# Mutating a minibinder against an intraflagellar transport protein 22 homolog

Target, from Psyllidae: MKLKILILGPIMAGKTCLANILCDLTPSEGYTPTQGVRIVECEHSYSLDTSKTEIELWDTSGDHKFETVWPAFQRDAHGIIFVFNSSINNHISELLLFYDYFVTQSDLNNHKCWLIDNIKSGRGDLMIGPTLPKQLAPLQQKKIDIKSEDDILKREFNQFVSSLIRSVQQSSNSALSGF

Starting 71-residue binder: MEDKIPPPFAGYGNGGLARLPEANLDELKDFKDFLEKNIDDPDFHKIMSKEFIIVFLMITEVLIKEKEKKQ

Structure prediction before any mutation:
């Protein structure tokens, strides 16, 4: 089974770092700003219930010049990871633009989305931060320092992938009846 | 496999396609032509799926239009 998972979010959120960590890519691959999309494949190896699942992570550009490509990113996507940094002023407003297109307008279920607030370590105890907009409240969210908490990040990702696999399998089984 | 993708864009993943933004207009047009020639080739789909070809065609068009505005 192959899952298409989009990584969406504003510029400077940490999307490329996230994709590298989740697919065990080395930081020595060099920093190159993502233009359009970077697609990385990795195997899901931490869960026995997903032993044959390949994952396509679509590390998308946050640059709005690529908005015309968004329909191609969205096509047949199984899940979305939204990445932002709540300490950066415009990130929540930018996040809403991605959410509106990729979730609201596409009728994608909120349970197929995971919201990551990429917050530097040591600031989590001060996270009485801004209240998220009501549209984002239904999303499962996690505050993580992506660079320093990679073990927690990988465990949470494995849970997210397992949830997506169950969702895809339920859709196949529901073909037996009109619900 | 390597002889199907033009040398500036050889290597799928971080290296080859990451250089797309650094390409000049002629290189972008050559890459567009290459993708268009291969979009329906089953042997090429072993290297890059039709979905990826479509996505990268759209990205390449954005970059071509951007560079043409500067000329």
């Amino acid at each position: 089974m192959k899952l298409k998972i989009l990584i969406l979010g504003p510029i400077m959120a940490g999307k490329t770092c996230l994709a590298n960590i989740l697919c065990d890519l080395t930081p020595s691959e060099g920093y190159t700003p993502t233009q359009g999309v970077r697609i990385v494949e990795c195997e899901h190896s931490y869960s026995l219930d997903t032993s044959k699942t390949e994952i396509e992570l679509w590390d998308t550009s946050g640059d709005h010049k690529f908005e015309t490509v968004w329909p191609a990113f969205q096509r047949d996507a199984h899940g979305i990871i939204f990445v932002f940094n709540s300490s950066i002023n415009n990130h929540i407003s930018e996040l809403l633009l991605f959410y509106d297109y990729f979730v609201t307008q596409s009728d994608l279920n909120n349970h197929k989305c995971w919201l990551i607030d990429n917050i530097k370590s040591g600031r989590g105890d001060l996270m009485i931060g801004p209240t998220l907009p009501k549209q984002l409240a239904p999303l499962q969210q996690k505050k993580i320092d992506i660079k320093s908490e990679d073990d927690i990040l990988k465990r949470e990702f494995n849970q997210f992938v397992s949830s997506l696999i169950r969702s895809v399998q339920q859709s196949s089984n529901s073909a037996l009846s009109g619900f | 496999m390597e002889d199907k993708i033009p040398p500036p864009f050889a290597g799928y993943g971080n290296g080859g396609l990451a250089r797309l933004p650094e390409a000049n207009l002629d290189e972008l047009k050559d890459f567009k032509d290459f993708l268009e020639k291969n979009i329906d080739d089953p042997d090429f789909h072993k290297i890059m799926s039709k979905e990826f070809i479509i996505v990268f065609l759209m990205i390449t068009e954005v970059l071509i239009k951007e560079k043409e505005k500067k000329q």

The target site comprised a strand (Val37 to Ile39), the preceding loop (Gln35, Gly36), neighbouring strands bearing Lys4, Glu56 and Trp58, and a loop and helix running from Lys65 to Ala72. The binder laid its third helix across this surface and reached target Gln35 with a loop.

All structures and binding outcomes here were computed, not measured. Each mutant was compared with the template, the best design up to that point.

## 1. L63D

Binder Leu63, in the third helix, rested against target Phe66. With aspartate there, predicted binding was improved, and the mutant became the template. Asp63 kept that contact and formed a salt bridge with target Lys65, a plausible source of the gain. Binder Leu17 also gained a backbone hydrogen bond to target Ile39.

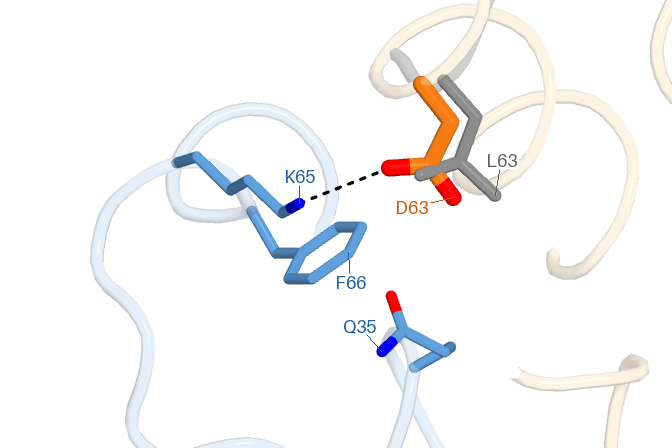
L63D beside target Gln35, Lys65 and Phe66, with the old side chain gray, the new one orange and target residues blue. Only one of the repeated predictions is pictured each time, with dashes for its possible hydrogen bonds; some don't hold up in repeat predictions, and the text doesn't count them.

## 2. L20Y/P21A

In the binder's loop, Leu20 grazed target Gln35 and Pro21 lay against target Thr32. The mutant was expected to be a much weaker binder. It could not be placed reliably on the target, so no contacts explained the loss.

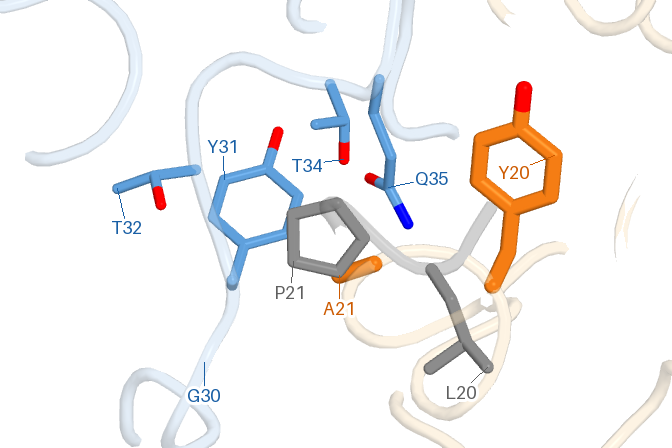
L20Y/P21A near target Tyr31, Thr32 and Gln35.

## 3. P21D/D63Y

Binder Pro21 touched target Thr32, while Asp63 engaged target Lys65 and Phe66. The modelled interaction got stronger, and both mutations were kept. Asp21 and the backbone of binder Leu20 hydrogen-bonded to target Gln35, and Tyr63 lay against target Gln35 and Phe66. Together these contacts apparently outweighed the lost salt bridge and Leu17 backbone bond.

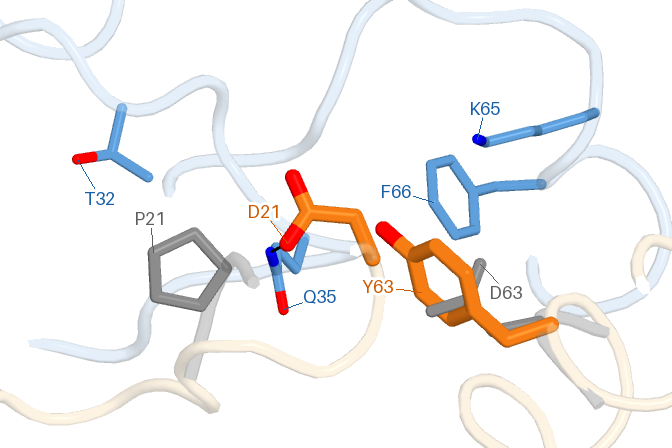
P21D/D63Y with target Thr32, Gln35, Lys65 and Phe66.

## 4. R19S/F56V

Binder Arg19, in the loop, brushed target Gln35, and helical Phe56 brushed target Val37. Predicted binding was reduced. Ser19 remained marginal, and Val56 made no lasting contact. Shrinking the aromatic side chain may have loosened the binder's own packing, but the mutations were not separated.

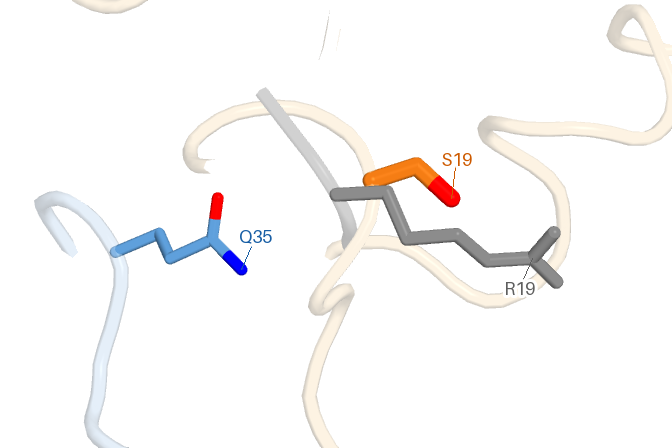
R19S near target Gln35.

## 5. N14D/E66Q

Binder Asn14, in a loop, lay at the fringe of target Arg38 and Val40, while helical Glu66 formed a salt bridge with target Lys65. This pair was predicted to weaken binding. Asp14 formed no salt bridge with Arg38, and neutral Gln66 scarcely reached Lys65. Either change could have been responsible.

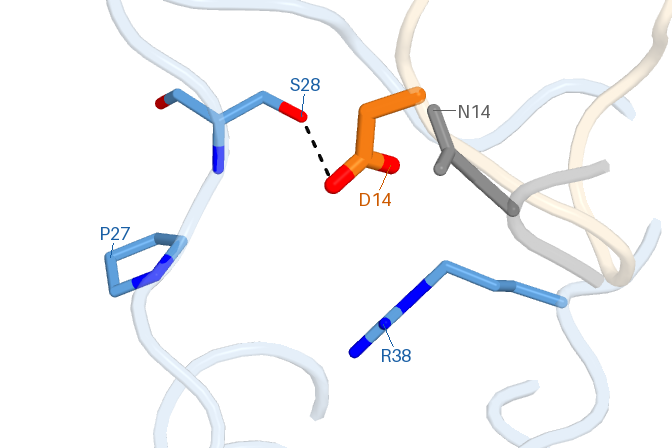
N14D near target Pro27, Ser28 and Arg38, with the old binder superimposed on the new pose.

## 6. P7E/F52R

Binder Pro7 sat in a loop without steady target contact; helical Phe52 covered target Ile39, Glu56 and Trp58. Predicted binding was stronger, and both mutations entered the template. Arg52 still leaned on Ile39 and formed salt bridges with target Glu41 and Glu56, while binder Tyr12 met target Arg38.

Arginine suits such a border, offering a hydrocarbon stem to a nonpolar neighbour and a positive tip to acids. Since Glu7 made no steady contact, F52R was the likelier contributor, although it was not tested alone.

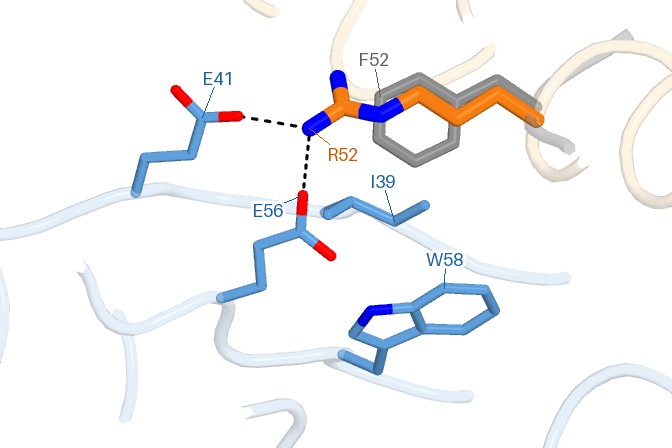
F52R among target Ile39, Glu41, Glu56 and Trp58.

## 7. Y63L

Binder Tyr63 now spanned target Gln35, Lys65 and Phe66. Restoring leucine made the modelled interaction weaker. Leu63 reached only Phe66, and the backbone hydrogen bonds from binder Arg19 and Leu20 to Gln35 disappeared. The larger ring probably helped hold that glutamine against the binder's loop.

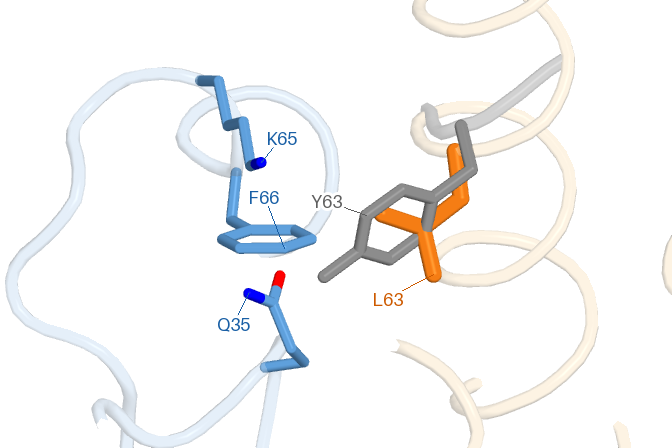
Y63L with target Gln35, Lys65 and Phe66.

## 8. G15M/E66K

Binder Gly15, in a strand, shared a backbone hydrogen bond with target Ile39, and Glu66 paired with target Lys65. The mutant was expected to be a weaker binder. Met15 kept the bond and added contacts with target Ile39 and Val40. Lys66, however, placed a positive charge against Lys65, and repulsion may have outweighed those additions.

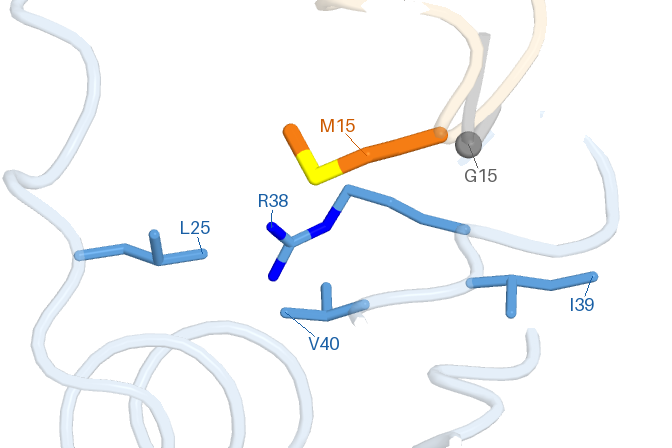
G15M near target Arg38, Ile39 and Val40.

## 9. E51D/Y63L

Binder Glu51, in the helix, formed a salt bridge with target Lys4 and rested on Trp58, though close to the like-charged target Glu56. Tyr63 touched target Gln35, Lys65 and Phe66. Predicted binding was reduced. The shorter Asp51 lost both favourable contacts and approached target Asp76, while the loop's backbone bonds to Gln35 vanished again. Y63L was unfavourable alone, so the cost of E51D remained uncertain.

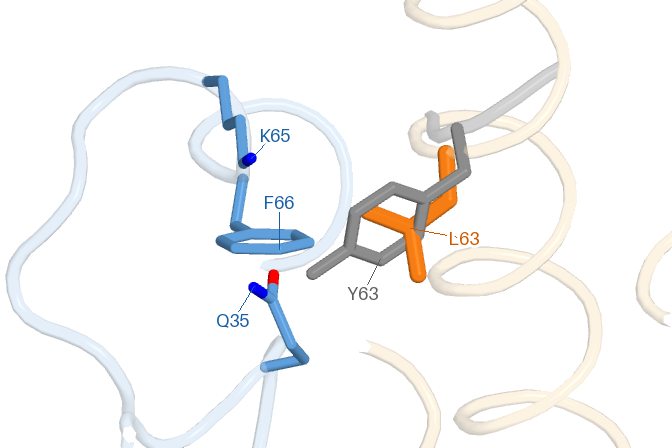
Y63L, from the double mutant, beside target Gln35, Lys65 and Phe66.

## 10. L20T/I59Q

The backbone of binder Leu20 bonded to target Gln35, and helical Ile59 nestled against target Gly36, Val37 and Val69. Predicted binding was far weaker. Thr20 lost its bond; Gln59 hydrogen-bonded to the backbone of Gln35 and Val37 but left Val69. Burying a polar amide in a nonpolar patch was probably costly despite the new bonds, although L20T may have shared the blame.

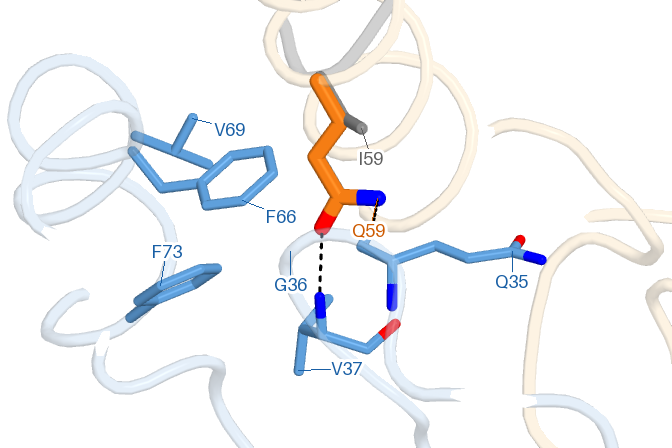
I59Q among target Gly36, Val37, Phe66 and Val69.

## 11. Y63E

Binder Tyr63 lay across target Gln35, Lys65 and Phe66. Glutamate was predicted to weaken binding. Glu63 formed a salt bridge with Lys65 but gave up the other two partners, and the loop's hydrogen bonding to Gln35 thinned. An acid had surpassed leucine here, yet a charge pair seemingly could not replace the ring's broad contact.

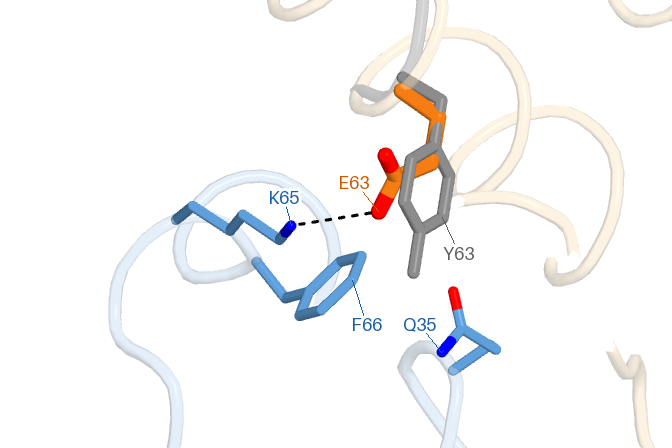
Y63E with target Gln35, Lys65 and Phe66.

## 12. L17W/E66M

Binder Leu17, in the strand, skimmed target Gln35 and Val37, while Glu66 paired with target Lys65. The modelled interaction got weaker. Met66 touched Lys65 without a charge pair, Trp17 found no steady partner, and binder Gly15 lost its backbone bond to target Ile39. The bulky indole may have displaced the strand.

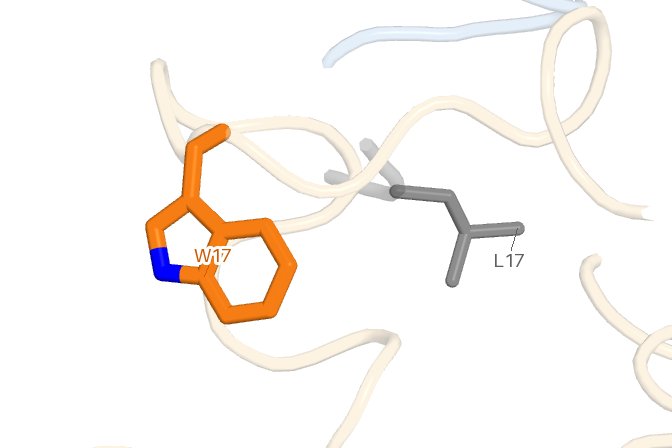
L17W, with the old binder superimposed on the new pose and no target residue near enough to draw.

## 13. E66D

Binder Glu66 reached target Lys65 through a salt bridge. With the shorter aspartate, predicted binding was essentially unchanged, and the template was retained. Asp66 made no stable target contact, so the bridge itself appeared dispensable. The earlier losses involving this position could have reflected removal of its negative charge or the accompanying mutations.

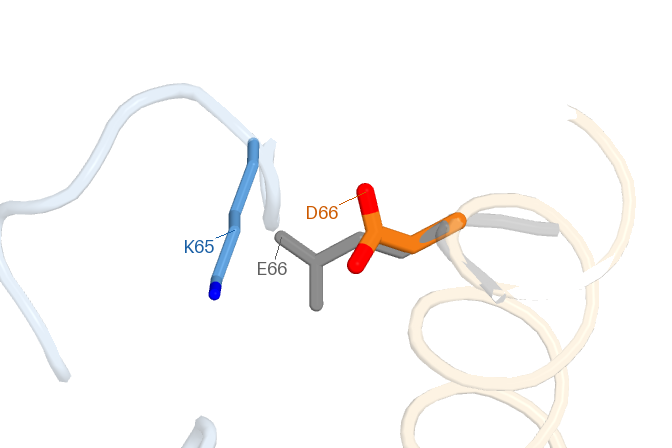
E66D near target Lys65.

## 14. D21L/M58Q

Binder Asp21 hydrogen-bonded to target Gln35, and helical Met58 lay on target Val69 and Ala72. Predicted binding was weaker. Leu21 touched Gln35 but could bond only through its backbone, and Gln58 lost Ala72. A polar group had become nonpolar and the reverse, and either exchange could have suited its surroundings less well.

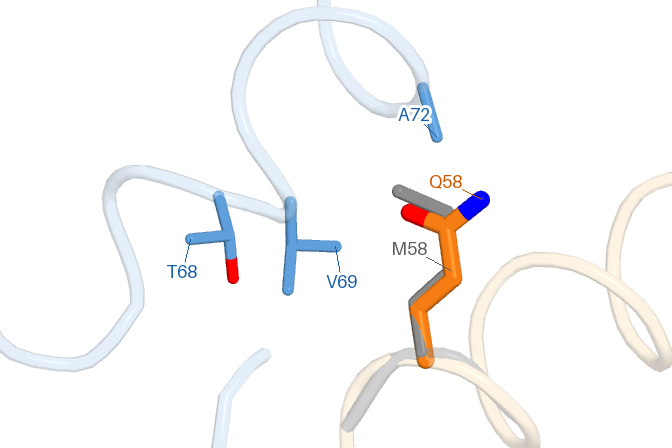
M58Q facing target Thr68, Val69 and Ala72.

## 15. R19Y

Binder Arg19 bonded to target Gln35 through its backbone. Tyrosine left predicted binding about the same and was not adopted. Tyr19 only grazed Gln35, while binder Leu20 settled against it and Val55 gained target Phe73. Neither the arginine nor its bond seemed essential.

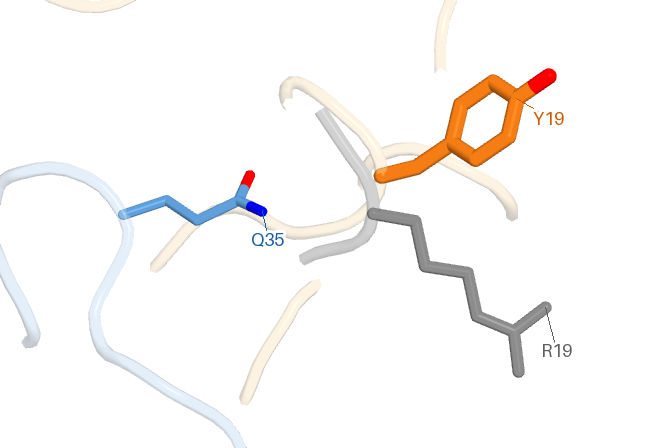
R19Y near target Gln35.

## 16. D21N/F56V

Binder Asp21 hydrogen-bonded to target Gln35, and Phe56 lightly touched target Val37. The mutant was expected to be a weaker binder. Asn21 bonded through its backbone instead, and Val56 again lacked a steady partner. Both mutants carrying F56V fared poorly, which cast suspicion on it without isolating it.

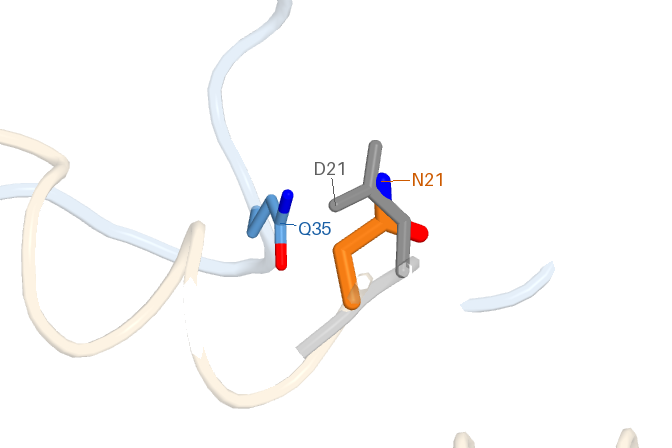
D21N near target Gln35.

## 17. G15F/D21H

Binder Gly15 shared a backbone bond with target Ile39, and Asp21 bonded to target Gln35. Predicted binding was reduced. His21 engaged Gln35 through both backbone and side chain, but Phe15 lost the Ile39 bond and binder Tyr12 left target Arg38. Methionine had preserved the strand pairing, so the rigid ring may have been harder to accommodate.

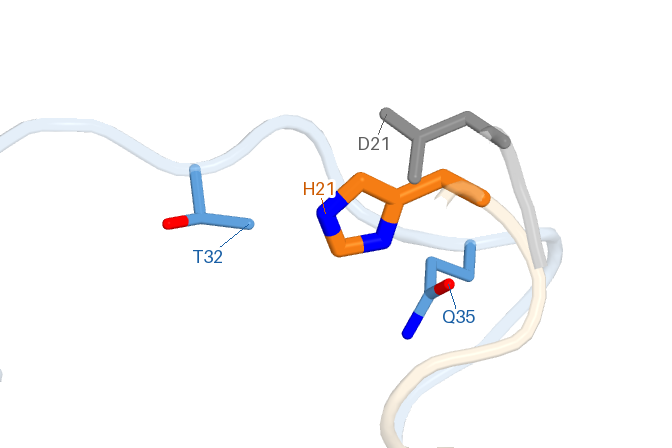
D21H with target Thr32 and Gln35.

## What the predictions favour

The best design was mutant 6, which carried P7E/P21D/F52R/L63Y relative to the start. It had a confidently modelled interface and was expected to be a far stronger binder than the starting design.

Final binder: MEDKIPEPFAGYGNGGLARLDEANLDELKDFKDFLEKNIDDPDFHKIMSKERIIVFLMITEVYIKEKEKKQ

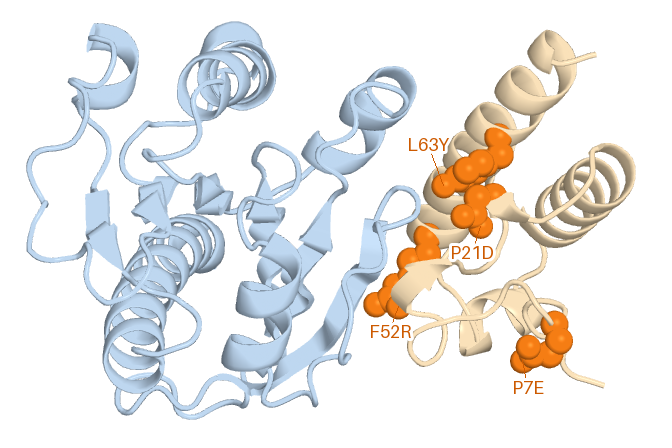
The final complex, with the target pale blue, the binder pale orange and side chains that differ from the start as orange spheres.

The predictions favoured a helix with a nonpolar centre: binder Val55 on target Trp58, Met58 and Ile59 around target Val69, and Val62 against target Phe66. At one end, they favoured a long positive side chain at binder position 52, facing target Glu41 and Glu56, with Glu51 reaching target Lys4. At the other, tyrosine at position 63 surpassed leucine and glutamate in direct comparisons. Beside the helix, binder Asp21 and the loop backbone held target Gln35, and Gly15 paired with target Ile39.

Binder position 19 tolerated tyrosine, and position 66 tolerated either acid. The changes to avoid, with the caution that each was seen only in double mutants, were polar residues at 58 and 59, bulky rings at 15 and 17, valine at 56, replacement of Leu20, and a positive charge facing target Lys65.